Client: The target is a bacterial DUF503 domain-containing protein.

Target sequence: MVVVGAVKIELYIHGAQGLKEKRSVVKRVLNRLRENFPVSAAEVEDMDLHQKAVIACALVTNDKSHANSVLDKLVDYLVGTGLCEVGRASIELINL

Starting antibody Fv: VH: DVQLQQSGAELVRPGASVKLSCKASGYTFTKNVMHWVKQTPVHGLEWIGAIDPADGVEAYSQKFKGKATKTADKSSSTAYMELRSLTSEDSAVYYCTINSIPKTGLDYWGQGTLVTVSS VL: DIVMTQSPKSMSMSVGERVTLSCKASENVRNYVSWYQQKPEQSPKLLIYGASNRFTGVPDRFTGSGSATDFTLTLSSVQAEDLADYYCGQSRGNFGTFGAGTKLELK

Predicted structure:
């Protein structure tokens, strides 16, 4: 069984005054997620907004419960960094 | 043992600036984002913002944007916060603090730095 | 901004009494609420994180509960060393906010 766990997360970067500052925060967030979780991660939507981003993370496993656990912990970790406000987070578990 | 050692009390005049320091020990400095919190009797605890010491990326409450600028020096494991254009409303105790638990929560705090703004 | 409203503002208690402190959020903060204890001349100390998890070393008499907008901290039997100010804080996203605090005094 091949399971792809994915999460799409809305980020709000309060006080960013332009795309350069927003992208610096998003880059730092993505790097911290990759460093601490077994995921691929990227910014996927709202690339042209100064104070909002949407990122996605994904992992491959053979266990839906493990995928869900990793992604839940990933969201909690991100909230705990305080680097940005975490909005809606949508987890999907996909059988391949 | 995790420790956050803050600089000593400051007495400053209105319009001046002050730079507060927070030296971290007992953990890898770049592993945790550094947060700053203001405390007054009137407003209680207020989150000012944070800095990621790995590359200097900052986050802040909108109330404190432009008032507080944060930096981090990896070689000395020290975070700094500069408060500018001081007024009496900036008189407070300022804390540095981190979240090192795997969930949300500020689990280690510096001892606080008292800033008094008076003419 | 998410407003955290604490009640009561203060209370006087005898040793051994049960105390319940309230913290209400103006928006859904899920379980991203922490409780802090602060004694005079000291920094805040983390008591509860994730609404209901006791931090290391915190006595069993402290219990956190609630979700979404309504949170409580309960002391099942107040001790003399529990006299302090108590703050709740939310951390949904990067913009944390705290309640105004509850002062717990001994009768």
């Amino acid at each position: 069984m091949v399971v792809v766990g994915a999460v799409k997360i809305e980020l709000y970067i309060h006080g960013a005054q332009g795309l350069k500052e927003k992208r610096s925060v998003v880059k730092r967030v993505l790097n911290r997620l990759r460093e601490n979780f077994p995921v691929s991660a990227a910014e996927v939507e709202d690339m042209d907004l100064h104070q909002k981003a949407v990122i996605a993370c994904a992992l491959v496993t053979n266990d839906k419960s493990h995928a869900n656990s990793v992604l839940d912990k990933l969201v909690d970790y991100l909230v705990g960094t305080g680097l940005c406000e975490v909005g809606r987070a949508s987890i999907e578990l996909i059988n391949l | 043992d995790v420790q956050l050692q803050q600089s000593g009390a400051e007495l400053v005049r209105p319009g001046a600036s002050v730079k507060l320091s927070c030296k971290a020990s007992g953990y890898t400095f770049t592993k945790n984002v550094m947060h700053w919190v203001k405390q007054t009797p009137v407003h209680g605890l207020e989150w000012i913002g944070a800095i990621d010491p790995a590359d200097g990326v900052e986050a802040y409450s909108q109330k404190f944007k432009g008032k507080a600028t944060k930096t981090a020096d990896k070689s000395s494991s020290t975070a700094y916060m500069e408060l500018r254009s001081l007024t009496s409303e900036d008189s407070a105790v300022y804390y540095c603090t981190i979240n090192s638990i795997p969930k949300t929560g500020l689990d280690y705090w510096g001892q606080g730095t008292l800033v008094t703004v008076s003419s | 901004d998410i407003v955290m409203t604490q009640s009561p503002k203060s209370m006087s208690m005898s040793v051994g009494e049960r105390v319940t402190l309230s913290c209400k959020a103006s928006e859904n903060v899920r379980n991203y609420v922490s409780w802090y204890q602060q004694k005079p001349e000291q920094s805040p100390k983390l008591l509860i994180y994730g609404a209901s998890n006791r931090f290391t070393g915190v006595p069993d008499r402290f219990t956190g509960s609630g979700s979404a907008t309504d949170f409580t901290l309960t002391l099942s039997s107040v001790q003399a060393e529990d006299l302090a100010d108590y703050y709740c804080g939310q951390s949904r996203g990067n913009f944390g906010t705290f309640g105004a605090g509850t002062k717990l005094e001994l009768k």

Consultant: Every structure and outcome we discuss is a computed prediction, with no experiment behind it.

Client: Numbering each chain sequentially, the first round is light R92L. How does it fare?

Consultant: It ranks about level with the start, which remains the working design. Light Arg92, in CDR-L3, forms a salt bridge with target Glu85, whereas leucine only grazes target Val79, Glu85 and Val86. That charge pair appears dispensable.

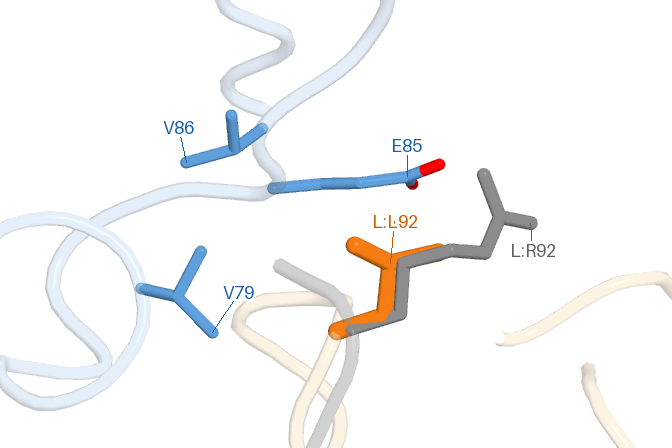
Light R92L beside target Val79, Glu85 and Val86, with the old side chain gray, the new one orange and the target blue. Only one of the repeated predictions is pictured each time, with dashes for its possible hydrogen bonds; the description keeps to bonds found in a majority of the models.

Client: What about heavy V57F with heavy T104Y?

Consultant: The pair ranks far lower. Heavy Val57 in CDR-H2 rests against target Ser24, Val25 and Arg28, and heavy Thr104 in CDR-H3 against target Val79 and Gly80. The variant has no reliable placement. Aromatic rings may be too bulky for these helical surfaces, though either mutation could be responsible.

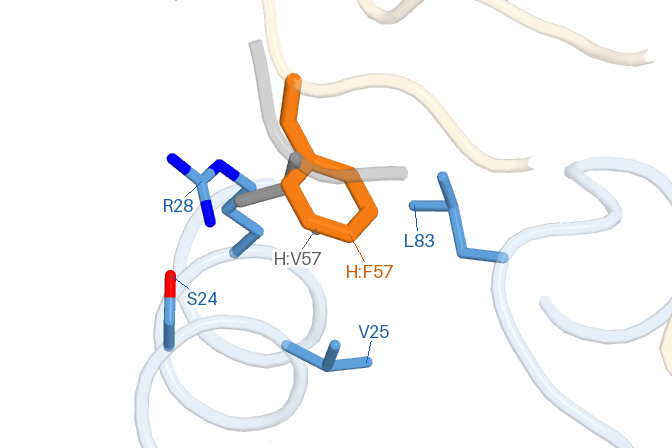
Heavy V57F with target Ser24, Val25, Arg28 and Leu83.

Client: And light Y32W with light N94L?

Consultant: Far lower, with the binding geometry left uncertain. Light Tyr32 in CDR-L1 hydrogen-bonds to target Asp76 and lies against target Val79, while light Asn94 in CDR-L3 hydrogen-bonds to the backbone of target Glu85. Tryptophan lacks the hydroxyl and leucine the amide, so both bonds are plausibly at risk.

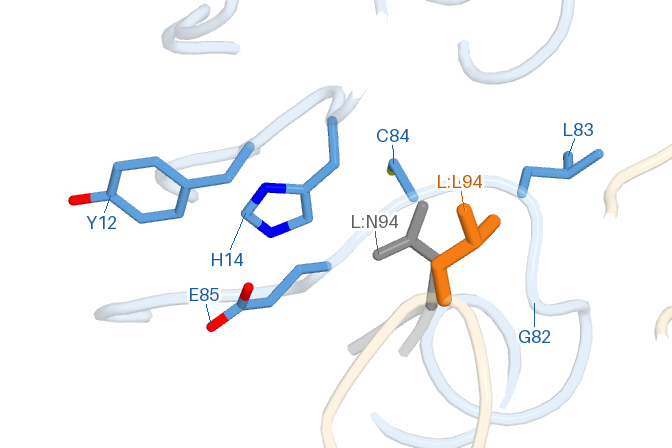
Light N94L near target His14, Cys84 and Glu85.

Client: What does heavy D55R do?

Consultant: It ranks far below the working design. Heavy Asp55 in CDR-H2 sits against target Arg28. The new contacts cannot be trusted, but replacing a negative charge with a long, positive side chain beside an arginine probably causes repulsion.

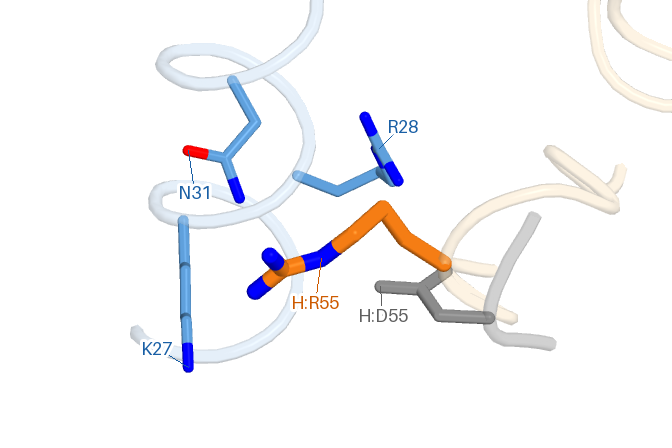
Heavy D55R, overlaid on the earlier pose, with target Lys27, Arg28 and Asn31.

Client: How about heavy V33L plus light G93P?

Consultant: This round ranks much lower and yields no dependable pose. Heavy Val33 in CDR-H1 nestles among target Arg32, Thr81 and Leu83, and light Gly93 in CDR-L3 just brushes target Glu85. Leucine might crowd the first site, or proline might restrict the loop at the second.

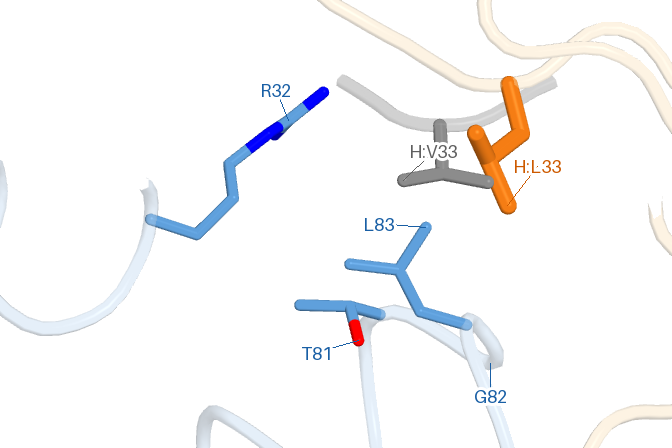
Heavy V33L among target Arg32, Thr81, Gly82 and Leu83.

Client: What happens with light Y32Q and light R92L?

Consultant: The design ranks far lower, and its position on the target is unclear. Since light R92L alone makes little difference, suspicion falls on losing light Tyr32. Glutamine can hydrogen-bond, but may not reach target Asp76 or cover target Val79 as tyrosine does.

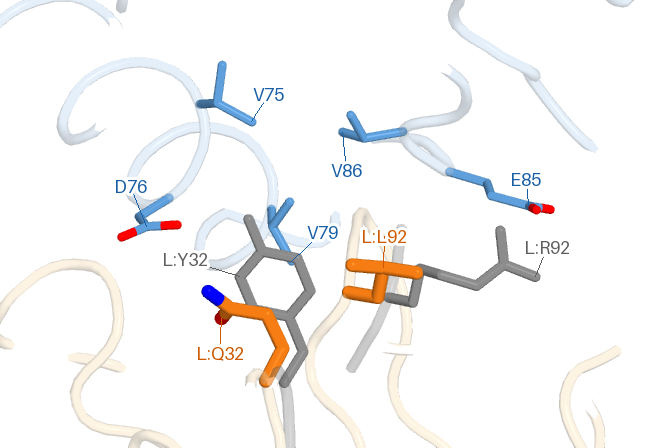
Light R92L and Y32Q, overlaid on the earlier pose, with target Asp76, Val79 and Glu85.

Client: And light G93R with light N94D?

Consultant: That also ranks far lower, without a trustworthy pose. Light Asn94 lies against target Cys84 and Glu85, so aspartate could bring like charges together. Arginine also adds bulk where light Gly93 has no side chain, and the two effects cannot be separated.

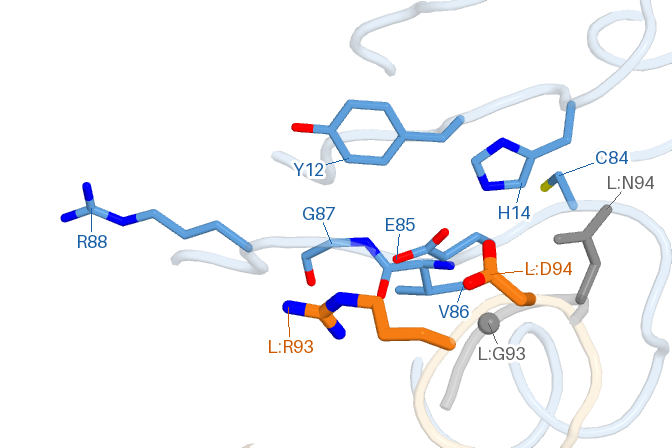
Light G93R and N94D, overlaid on the earlier pose, near target Cys84, Glu85 and Val86.

Client: Where does heavy N32S with heavy T104H land?

Consultant: Lower than the working design. Heavy position 32 in CDR-H1 only skims target Arg32 with either residue. Heavy His104 gives up threonine's packing on target Val79 and Gly80 for a faint contact with target Asp76, and light Asn94 stops packing against target Glu85. Those losses may explain the drop.

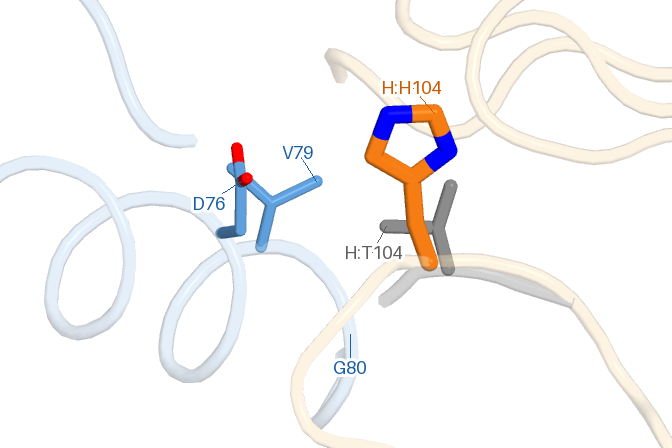
Heavy T104H with target Asp76, Val79 and Gly80.

Client: What comes of light S91A?

Consultant: It ranks higher and joins the working design. This CDR-L3 position makes only glancing contact with target Val79 before and after, so the contacts do not explain the gain. Removing a hydroxyl may suit the nonpolar neighbor or help the loop settle.

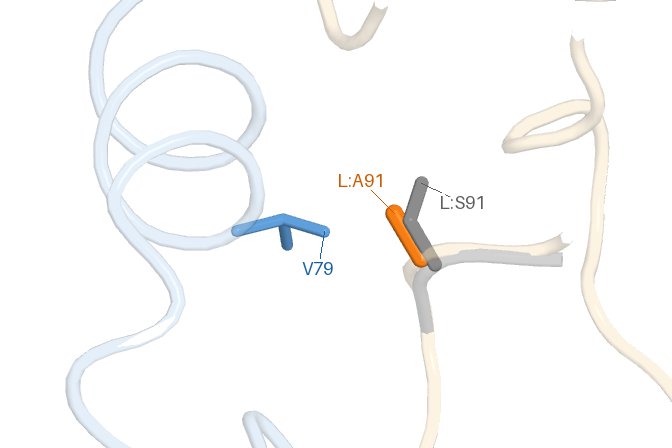
Light S91A beside target Val79.

Client: How do heavy D52N and light G93H do?

Consultant: Together they rank far lower, and no convincing pose emerges. Heavy Asp52 in CDR-H2 forms salt bridges with target Arg28 and Arg32, which neutral asparagine cannot do. That is a likely cost, although histidine in place of light Gly93, near target Glu85, could also disturb its loop.

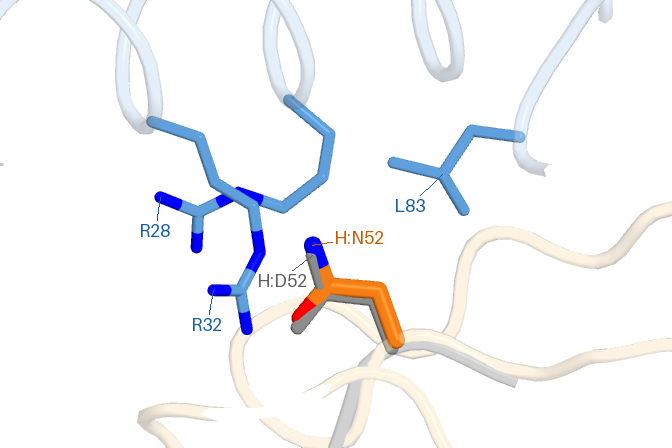
Heavy D52N, overlaid on the earlier pose, with target Arg28, Arg32 and Leu83.

Client: What about heavy T104N with light N94G?

Consultant: This pair ranks higher, and both mutations are carried forward. Heavy Asn104 merely brushes target Gly80, where threonine packs against it and Val79. Light Asn94, by now resting on target His14 and Glu85, becomes a glycine that skims target Gly82, Cys84 and Glu85. Meanwhile heavy Lys103 gains packing against target Asp76. Lighter contact at the mutated sites may let the loops seat better, but neither mutation can take the credit alone.

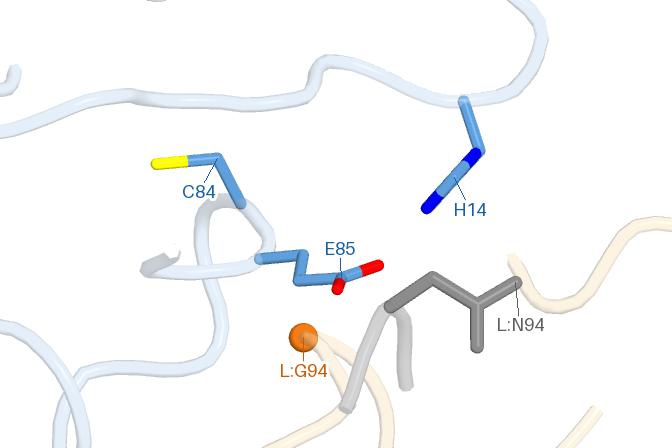
Light N94G with target His14, Cys84 and Glu85.

Client: And light Y32R with light A91I?

Consultant: They rank far lower, leaving the pose unresolved. Arginine could in principle pair with target Asp76, but it removes the light Tyr32 ring that covers target Asp76 and Val79. Isoleucine may also be too large where light Ala91 just reaches target Val79.

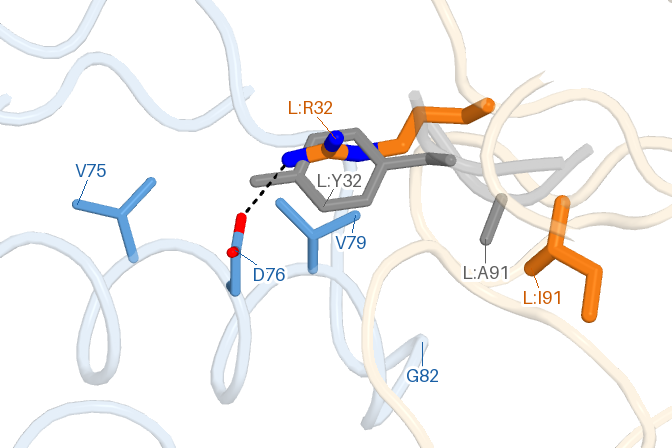
Light Y32R and A91I with target Val75, Asp76, Val79 and Gly82.

Client: How does heavy V57A with light R92Q compare?

Consultant: It ranks lower. Heavy Ala57 keeps valine's contact with target Arg28 but loses Ser24 and Val25. Light Gln92 trades the salt bridge to target Glu85 for a hydrogen bond to the backbone of target Val86. Heavy Lys65, in the framework, also loses its salt bridge to target Glu21. A looser hold on that helix is a plausible cause.

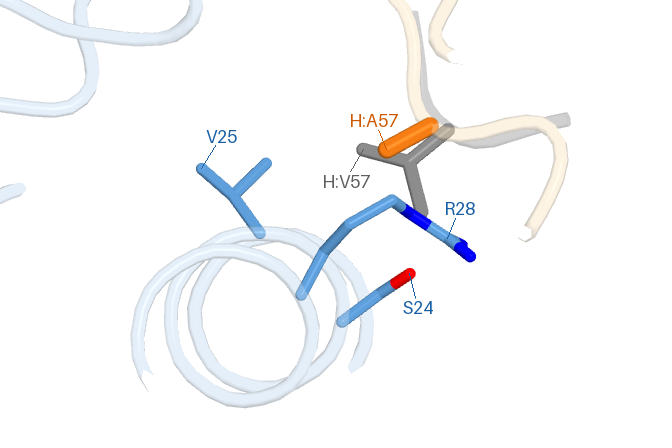
Heavy V57A against target Ser24, Val25 and Arg28.

Client: What does heavy V57R give?

Consultant: A far lower rank and no credible placement. Valine's compact fit against target Ser24, Val25 and Arg28 gives way to a long, positive side chain, probably bringing crowding and repulsion. The phenylalanine and alanine rounds also fit a preference for valine's size, though each includes a second mutation.

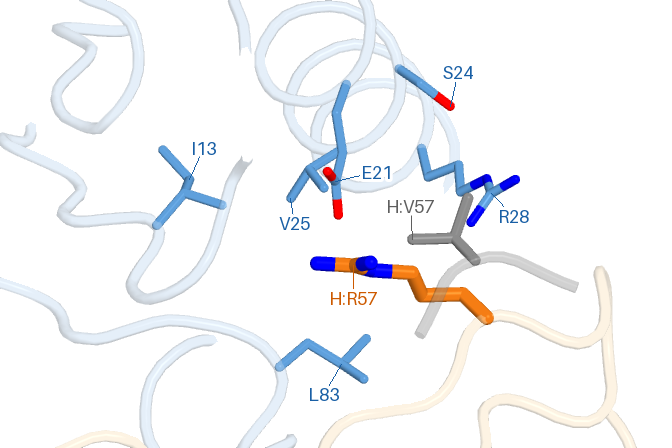
Heavy V57R near target Glu21, Ser24, Val25 and Arg28.

Client: And light R92L with light F95Q?

Consultant: The combination ranks higher and becomes the working design. Light Leu92 drops the salt bridge to target Glu85 and lightly touches target Gly82 and Cys84. Also in CDR-L3, light Gln95 grazes target His14, where phenylalanine has no consistent contact. Heavy His35 gains packing on target Gly82, while heavy Val33 loses it on target Thr81 and heavy Asp52 on target Arg32, suggesting a small shift in seating. Light R92L alone is neutral in the starting design, so light F95Q may matter, but it is never tried by itself.

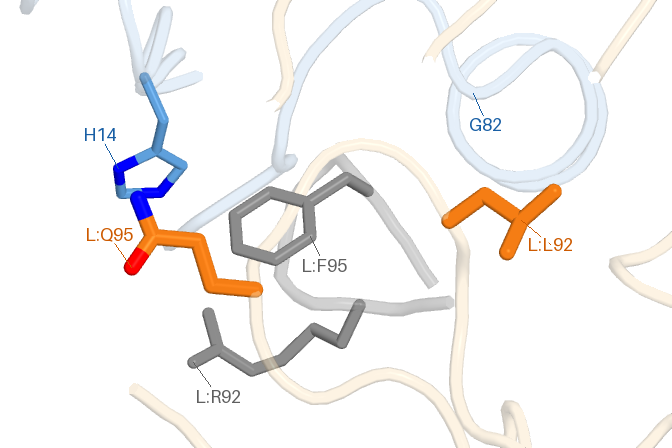
Light R92L and F95Q with target His14 and Gly82, the old binder overlaid on the new pose.

Client: Which design is best overall?

Consultant: That one, which ranks far higher than the start and has a confidently predicted interface. It carries heavy T104N and light S91A, R92L, N94G and F95Q.

Final sequence: VH: DVQLQQSGAELVRPGASVKLSCKASGYTFTKNVMHWVKQTPVHGLEWIGAIDPADGVEAYSQKFKGKATKTADKSSSTAYMELRSLTSEDSAVYYCTINSIPKNGLDYWGQGTLVTVSS VL: DIVMTQSPKSMSMSVGERVTLSCKASENVRNYVSWYQQKPEQSPKLLIYGASNRFTGVPDRFTGSGSATDFTLTLSSVQAEDLADYYCGQALGGQGTFGAGTKLELK

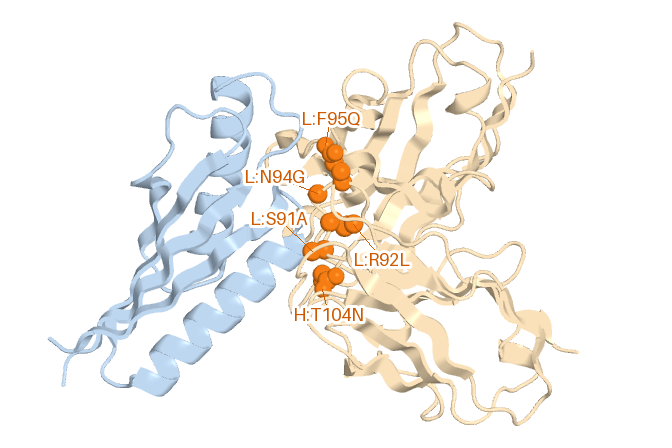
The final complex, with the target pale blue, the binder pale orange and side chains that differ from the start as orange spheres.

Client: So what does this target want from a binder?

Consultant: The predictions favor acidic side chains at heavy 52 and 55, facing target Arg28 and, for heavy 52, Arg32. They favor compact nonpolar ones nearby, with heavy Val57 on the helix and heavy Val33 and Ala59 on target Leu83. Light Tyr32 supplies both a ring and a hydroxyl at target Asp76 and Val79, and heavy Lys65 pairs with target Glu21.

Hydrogen bonds complete the modelled interface, though these positions are never varied. Heavy His35, heavy Asn99 and light Arg30 reach the target's backbone, and the backbones of heavy Thr30 and Lys31 engage target Arg32.

In CDR-L3, the favored combination has small residues at light 91, 93 and 94, with leucine at 92 and glutamine at 95, and needs no salt bridge to target Glu85. The clearest thing to avoid is arginine at heavy 55 or 57. On the weaker evidence of paired mutations, the predictions also discourage replacing light Tyr32 or Gly93, neutralizing heavy Asp52, and putting a ring at heavy 104.